# Editing a minibinder against a DUF3237 domain-containing protein

The target is a DUF3237 domain-containing protein from Bacillota.

Target sequence: MNLEAEHIMTIHVQCSKDMEVRNNGAGFLRVIPIIGGRVEGKICGEVVPGGADWNTSLEADISHVCARYLIKTDDGEYIDVHNEGNIRFDINSKIKTSPKFKADIKGKYAWLNYGVYVAALDFGNQEGQVIITVYKLK

Starting binder: MTEEDLEEILAELRADPEARRNYDRFVRVLRRIAREVLRRRGRASQRAKNMIEFMPPNLRRRVLRAAR

Modelled complex:
């Protein structure tokens, strides 16, 4: 039996130069600022500047990513994004993460508060760009 | 990721000779990509440049050092 997933949105995230905290005893920490971007799909909007990815590199090709930011939808609502995962850097297949969302329970996007979501990460065609493709499990 | 999760992954690599060979091949592919990015500079694929920049720092340093 295979799980099925529905595409929800694609988030084109713009990042700026990381700030290296370096090895704090639990790994090599860097903070990667999120400075903007665009969202397309069942949700359309902009990535609100001011978030960041708290990115901890472990001693191999394994990292813990933890991105927090807001999406402002084109119709004026805000969605909190917490995209987290323990990932292996792999160019043969897309990196996968487990995003969670919070939205106004009385808003148009209240359905984001429920269900199981997965994301695939790829690198974009603009400097500092990461592409996050979000799916909801059926 | 906890240090326990990392230890488990590293233990799997150490315990499986085939996984180690696949990892070495993966690193060689990364070096080839990095070499092309360094050689082409501004003409290199932006996706490839982003891949190098978002690579875990310790891996990136190892890959870039060997690509020279």

Every structure and outcome here is a computed prediction, with no experimental measurement behind it.

## Round 1: N to E at position 50, F to Y at 54, L to G at 59

All three sit in binder helix 4. N50 hydrogen-bonds to the target backbone at G124, Q126 and G128. F54 lies against target C15, I32, F123, G128 and V130, and its backbone bonds to target R30. L59 touches target D61.

Predicted affinity falls sharply relative to the starting design, which remains the incumbent. The variant has no reliable pose. Losing the amide at 50 or burying a hydroxyl at 54 could be responsible, but the edits cannot be separated.

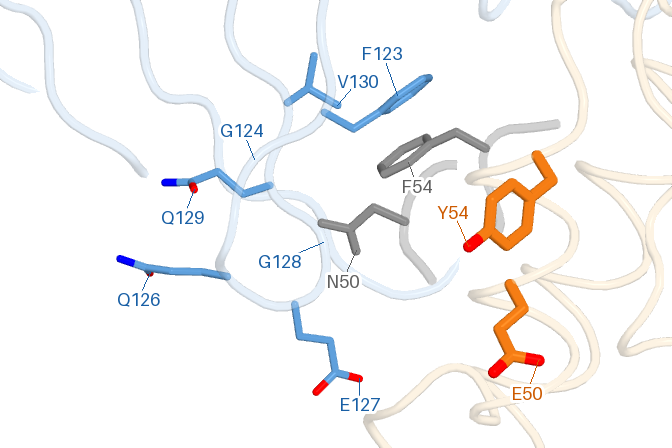
Edits to Y54 and E50, overlaid on the incumbent's pose, with old side chains gray, new ones orange and target residues including F123, G124, Q126 and G128 blue. Each close-up shows one of several predicted models, with close polar atoms joined by dashes; the text follows the consensus of the predictions, so the two can differ.

## Round 2: N to S at position 50

Only binder N50, with its three backbone partners, changes. Per the model, this probably impairs recognition of the target. No dependable placement emerges. Serine can donate a hydrogen bond, but is likely too short to bridge the target loop as asparagine does.

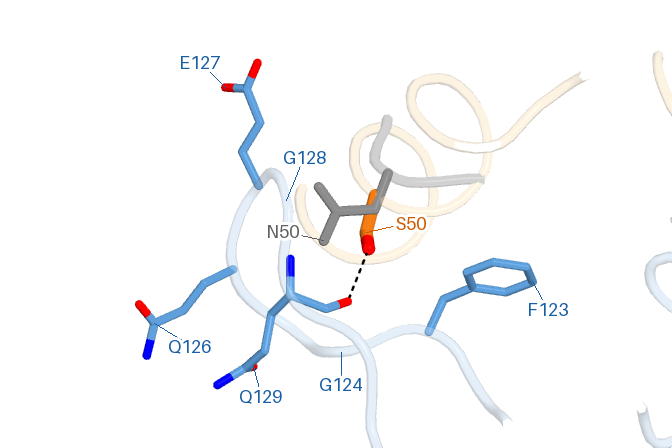
N to S at position 50, beside target G124, Q126 and G128.

## Round 3: P to F at position 56

Binder P56, in helix 4, rests on target F89. The edit compromises predicted affinity. The pose is uncertain, so contacts offer no explanation, though a phenyl ring may be too bulky here.

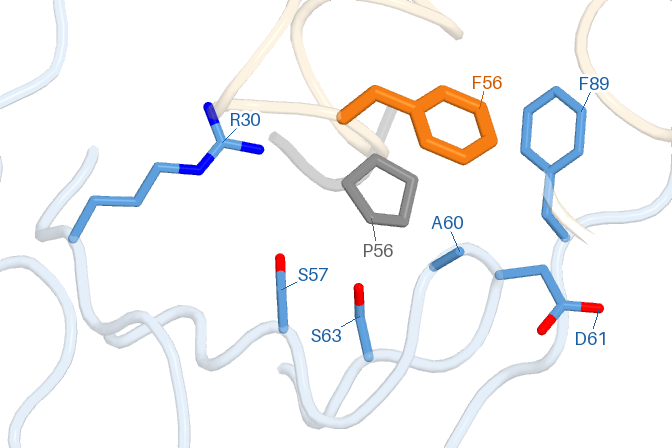
P to F at position 56, near target R30, D61 and F89.

## Round 4: Q to R at position 46, N to F at 50, P to L at 56

Binder Q46 lies along target N125, Q126 and E127, in the loop that binder N50 holds, while P56 meets target F89. The computed consequence is greatly weakened binding, with no credible pose. Phenylalanine cannot replace the amide's hydrogen bonds, although the other edits may share the cost.

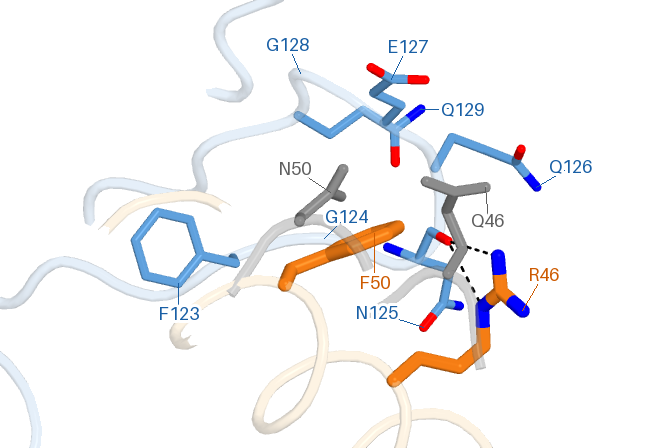
Edits to F50 and R46, beside target F123 through Q129.

## Round 5: N to F at position 50, F to Y at 54, P to I at 57

Binder N50 holds the target loop, F54 sits by target F123, and P57 touches target F28 and R30. With these edits applied, binding is expected to be reduced. The model cannot place the binder reliably. The missing amide is again a suspect, without being isolated.

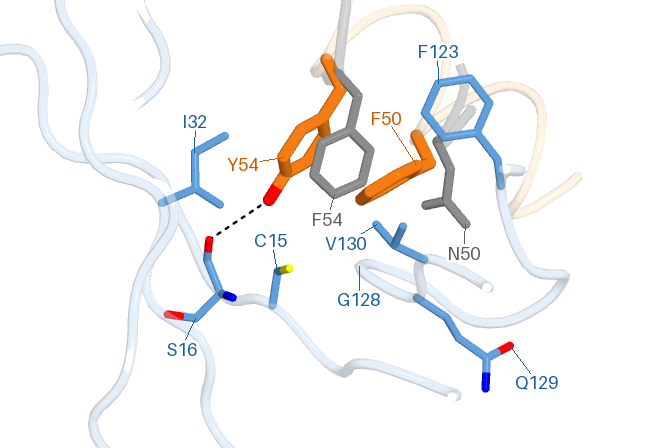
Edits to Y54 and F50, among target C15, I32, F123 and V130.

## Round 6: M to L at position 51

Binder M51, in helix 4, nestles against target F89, I91 and F123. Predicted affinity is about level with the incumbent's, and the edit is not kept. Leucine reaches the same three residues, suggesting that this hydrophobic patch accepts either similarly sized side chain.

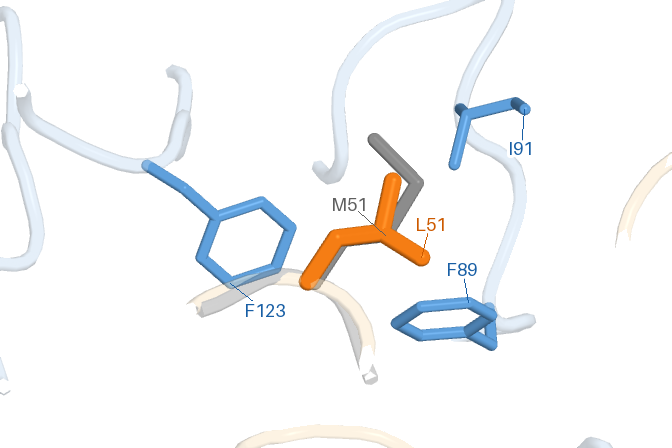
M to L at position 51, with target F89, I91 and F123.

## Round 7: N to D at position 22

Binder N22 sits in a loop and has no lasting target contact. Per the model, the edit probably enhances recognition, and the variant becomes the incumbent.

D22 also stays clear of the target, but binder R14 gains a hydrogen bond to target N92. The benefit seems indirect: aspartate often stabilizes the start of a helix and might do so for helix 3.

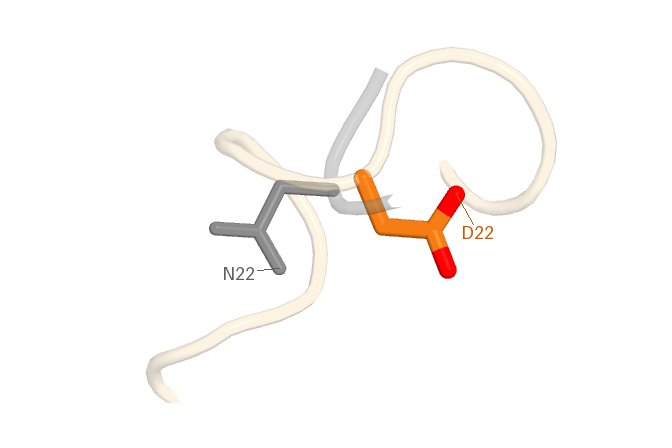
N to D at position 22, with no target residue close enough to draw.

## Round 8: D to S at position 24

Binder D24, in helix 3, makes no persistent target contact. The edit boosts predicted affinity and joins D22 in the incumbent.

S24 has no stable partner in this model either, while binder R47 moves its packing from target F123 to N125. Those contacts do not explain the gain. Removing a negative charge may ease longer-range repulsion from acidic target residues.

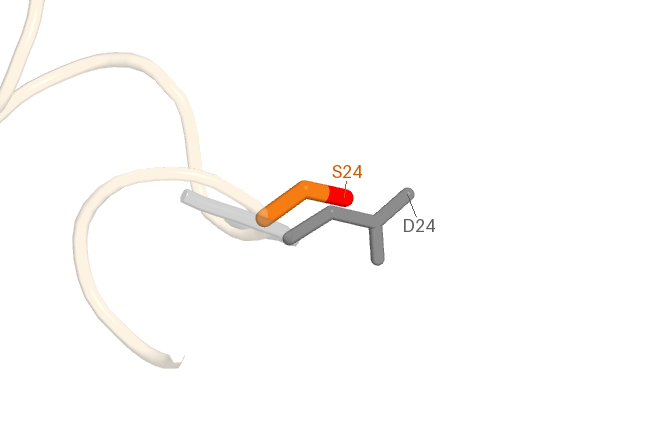
D to S at position 24, with no target residue within drawing range.

## Round 9: E to A at position 12, P to A at 56 and 57

Binder E12, in helix 1, has no regular target partner. In the incumbent, P56 touches target D61 and F89, and P57 touches target F28 and R30. The modelled consequence is strengthened binding, and all three edits carry forward.

The pose shifts. A12 and A56 make no lasting contact, and A57 keeps only target F28. Binder M1 and L6 gain target I91, and binder Y23 gains target E20, while binder L10 leaves target I91 and N92. Replacing prolines restores backbone NH groups and may let helix 4 settle differently, but no single edit can take the credit.

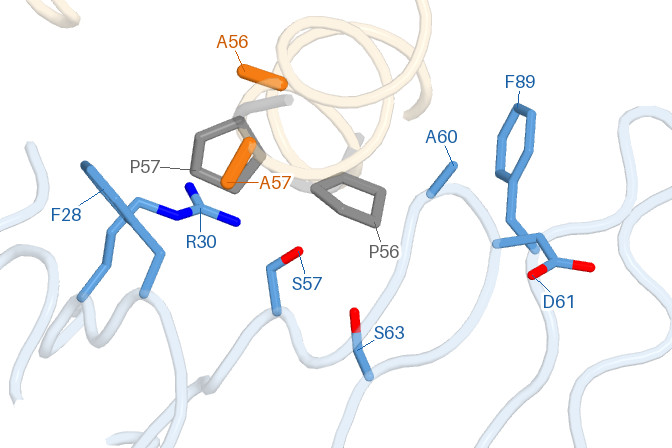
P to A at positions 56 and 57, near target F28, R30, D61 and F89.

## Round 10: F to S at position 54

Binder F54 now lies against target I87, L121 and F123, keeping its backbone bond to target R30. With serine in place, binding is predicted to be greatly reduced, and no trustworthy pose remains. Serine could still supply the backbone bond, so the likely loss is the ring's hydrophobic packing.

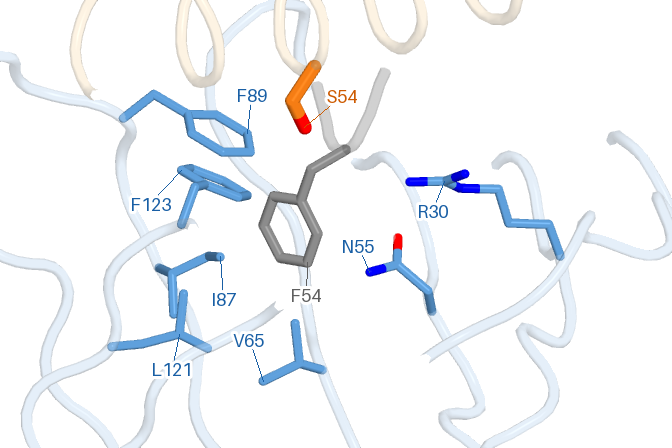
F to S at position 54, with target R30, I87, L121 and F123.

## Round 11: N to F at position 50, F to Y at 54, N to H at 58

Binder N50 holds its loop and, like F54, touches target F123. Binder N58, also in helix 4, hydrogen-bonds to target S57 and S63 and the backbone of E59 and I62, and rests on target A60.

Computed affinity drops steeply against the incumbent, leaving the placement unresolved. Two networks built on compact amides are probably disrupted together, and the tyrosine's share is unknown.

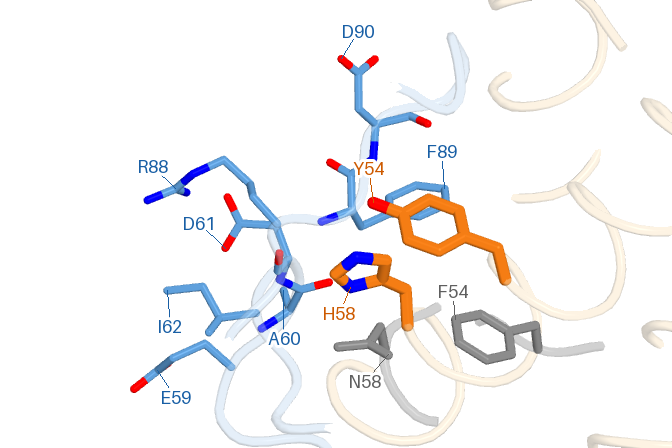
Edits to Y54 and H58, overlaid on the incumbent's pose, with target E59, A60, I62 and F89.

## Round 12: L to A at position 13, M to L at 51, R to Y at 60

Binder L13, in helix 1, has no sustained target contact. M51 touches target I91 and F123, and R60, in helix 4, grazes target F28. Per the model, the edits probably leave recognition intact, and the incumbent stands.

A13 stays unengaged, L51 keeps only target F123, and Y60 leans on target F28. Binder S24 gains a hydrogen bond to target R22. Small gains and losses may cancel.

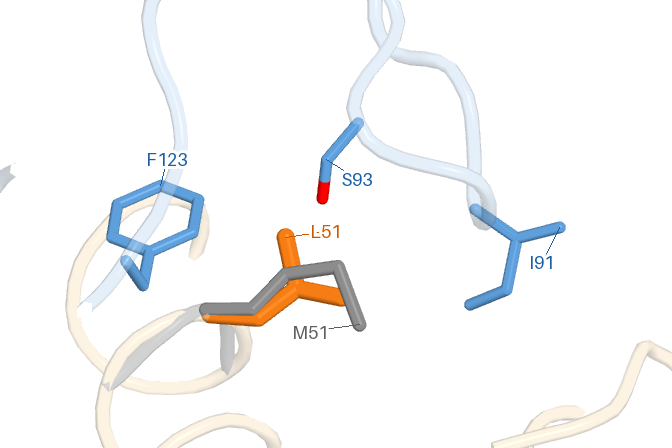
M to L at position 51, near target I91, S93 and F123.

## Round 13: S to E at position 24

In the incumbent, binder S24 hydrogen-bonds to target E20. The edit severely compromises predicted affinity, and the model finds no convincing pose. Glutamate probably replaces that bond with repulsion between carboxylates, which also fits serine's earlier advantage over aspartate.

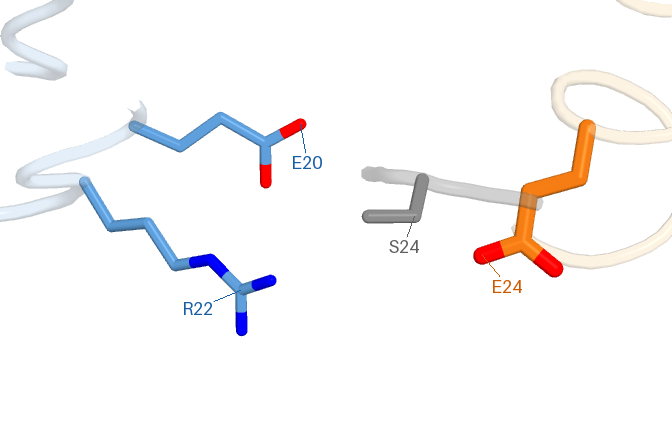
S to E at position 24, overlaid on the incumbent's pose, beside target E20 and R22.

## Round 14: N to V at position 50, R to M at 60, R to V at 62

Binder N50 bonds to the target loop. Farther along helix 4, R60 brushes target F28, and R62 skims target A60 and F89. The predicted consequence is much weaker binding, without a reliable pose. Valine's inability to form side-chain hydrogen bonds is a plausible cause, though losing two positive charges may also matter.

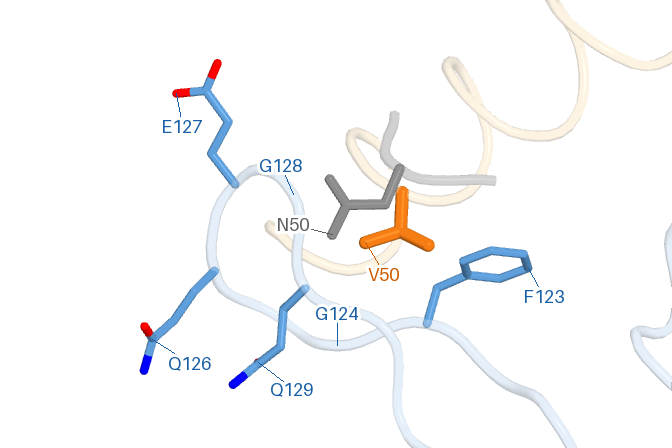
N to V at position 50, overlaid on the incumbent's pose, with target G124, Q126 and G128.

## Round 15: L to M at position 6

Binder L6, in helix 1, sits against target F89 and I91. With the edit applied, binding is expected to be maintained, and the incumbent keeps L6. Methionine only brushes target I91, suggesting that close packing here contributes little.

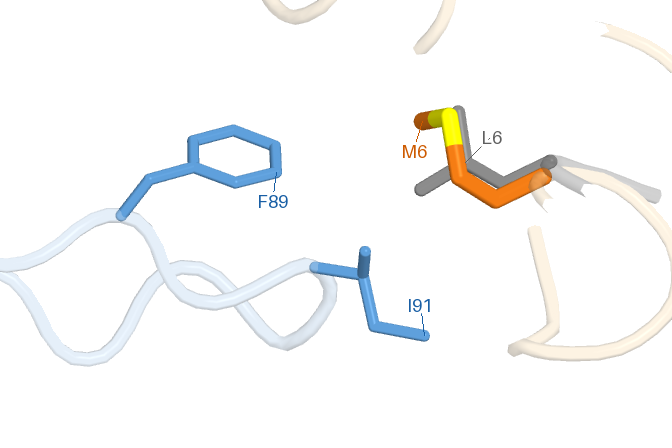
L to M at position 6, beside target F89 and I91.

## Round 16: E to Q at position 53

Binder E53, in helix 4, hydrogen-bonds through its backbone to target R30. Modelled affinity decreases sharply with the incumbent as reference.

Q53 scarcely reaches target R30, binder Y23 loses its contact with that arginine, and binder R61 loses its hydrogen bonds to target S57. Glutamine has the same backbone, so the negative charge may help position target R30, although no salt bridge is seen.

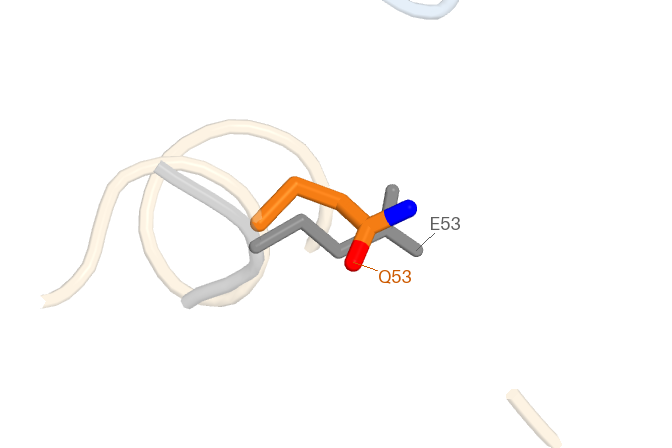
E to Q at position 53, with no target residue near enough to show.

## Round 17: L to V at position 6

Binder L6 again starts against target F89 and I91. Per the model, valine probably leaves recognition intact, and it is not adopted. V6 makes only glancing contact with target I91, while binder M55 gains target I87. As with methionine, the position appears to tolerate another hydrophobic shape.

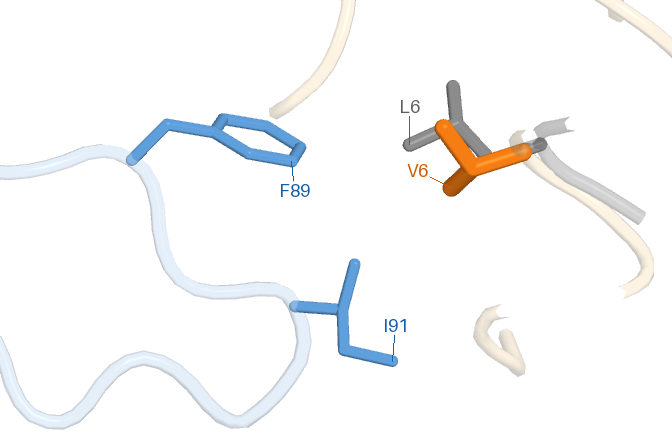
L to V at position 6, beside target F89 and I91.

## The final design and what the target wants

The best design is the incumbent from round 9, predicted to bind far better than the start. It carries E to A at position 12, N to D at 22, D to S at 24, and P to A at 56 and 57.

Final binder: MTEEDLEEILAALRADPEARRDYSRFVRVLRRIAREVLRRRGRASQRAKNMIEFMAANLRRRVLRAAR

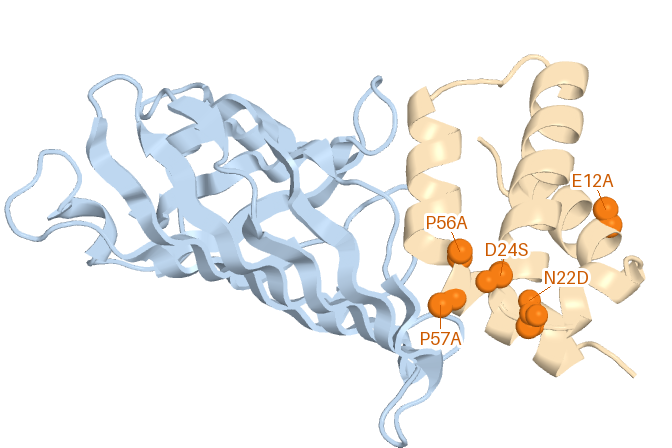
The final complex, with the target pale blue, the binder pale orange and side chains that differ from the start as orange spheres.

The predictions favor an interface carried by binder helix 4. It needs asparagine at 50 to bond to the target backbone at G124, Q126 and G128, glutamate at 53 near target R30, and phenylalanine at 54 against target I87, L121 and F123. Single edits support each choice. The hydrogen bonds of binder N58 also look worth keeping, though it is never edited alone.

Around this core, the predictions favor aspartate at binder position 22, serine at 24 facing target E20, and alanines at 12, 56 and 57, tested only as a set. Hydrophobic swaps are tolerated at binder positions 6 and 51, near target I91.

They argue against an acidic side chain at binder position 24, phenylalanine at 56, neutralizing 53 and removing the ring at 54. Every variant that replaces binder N50 is predicted to bind worse.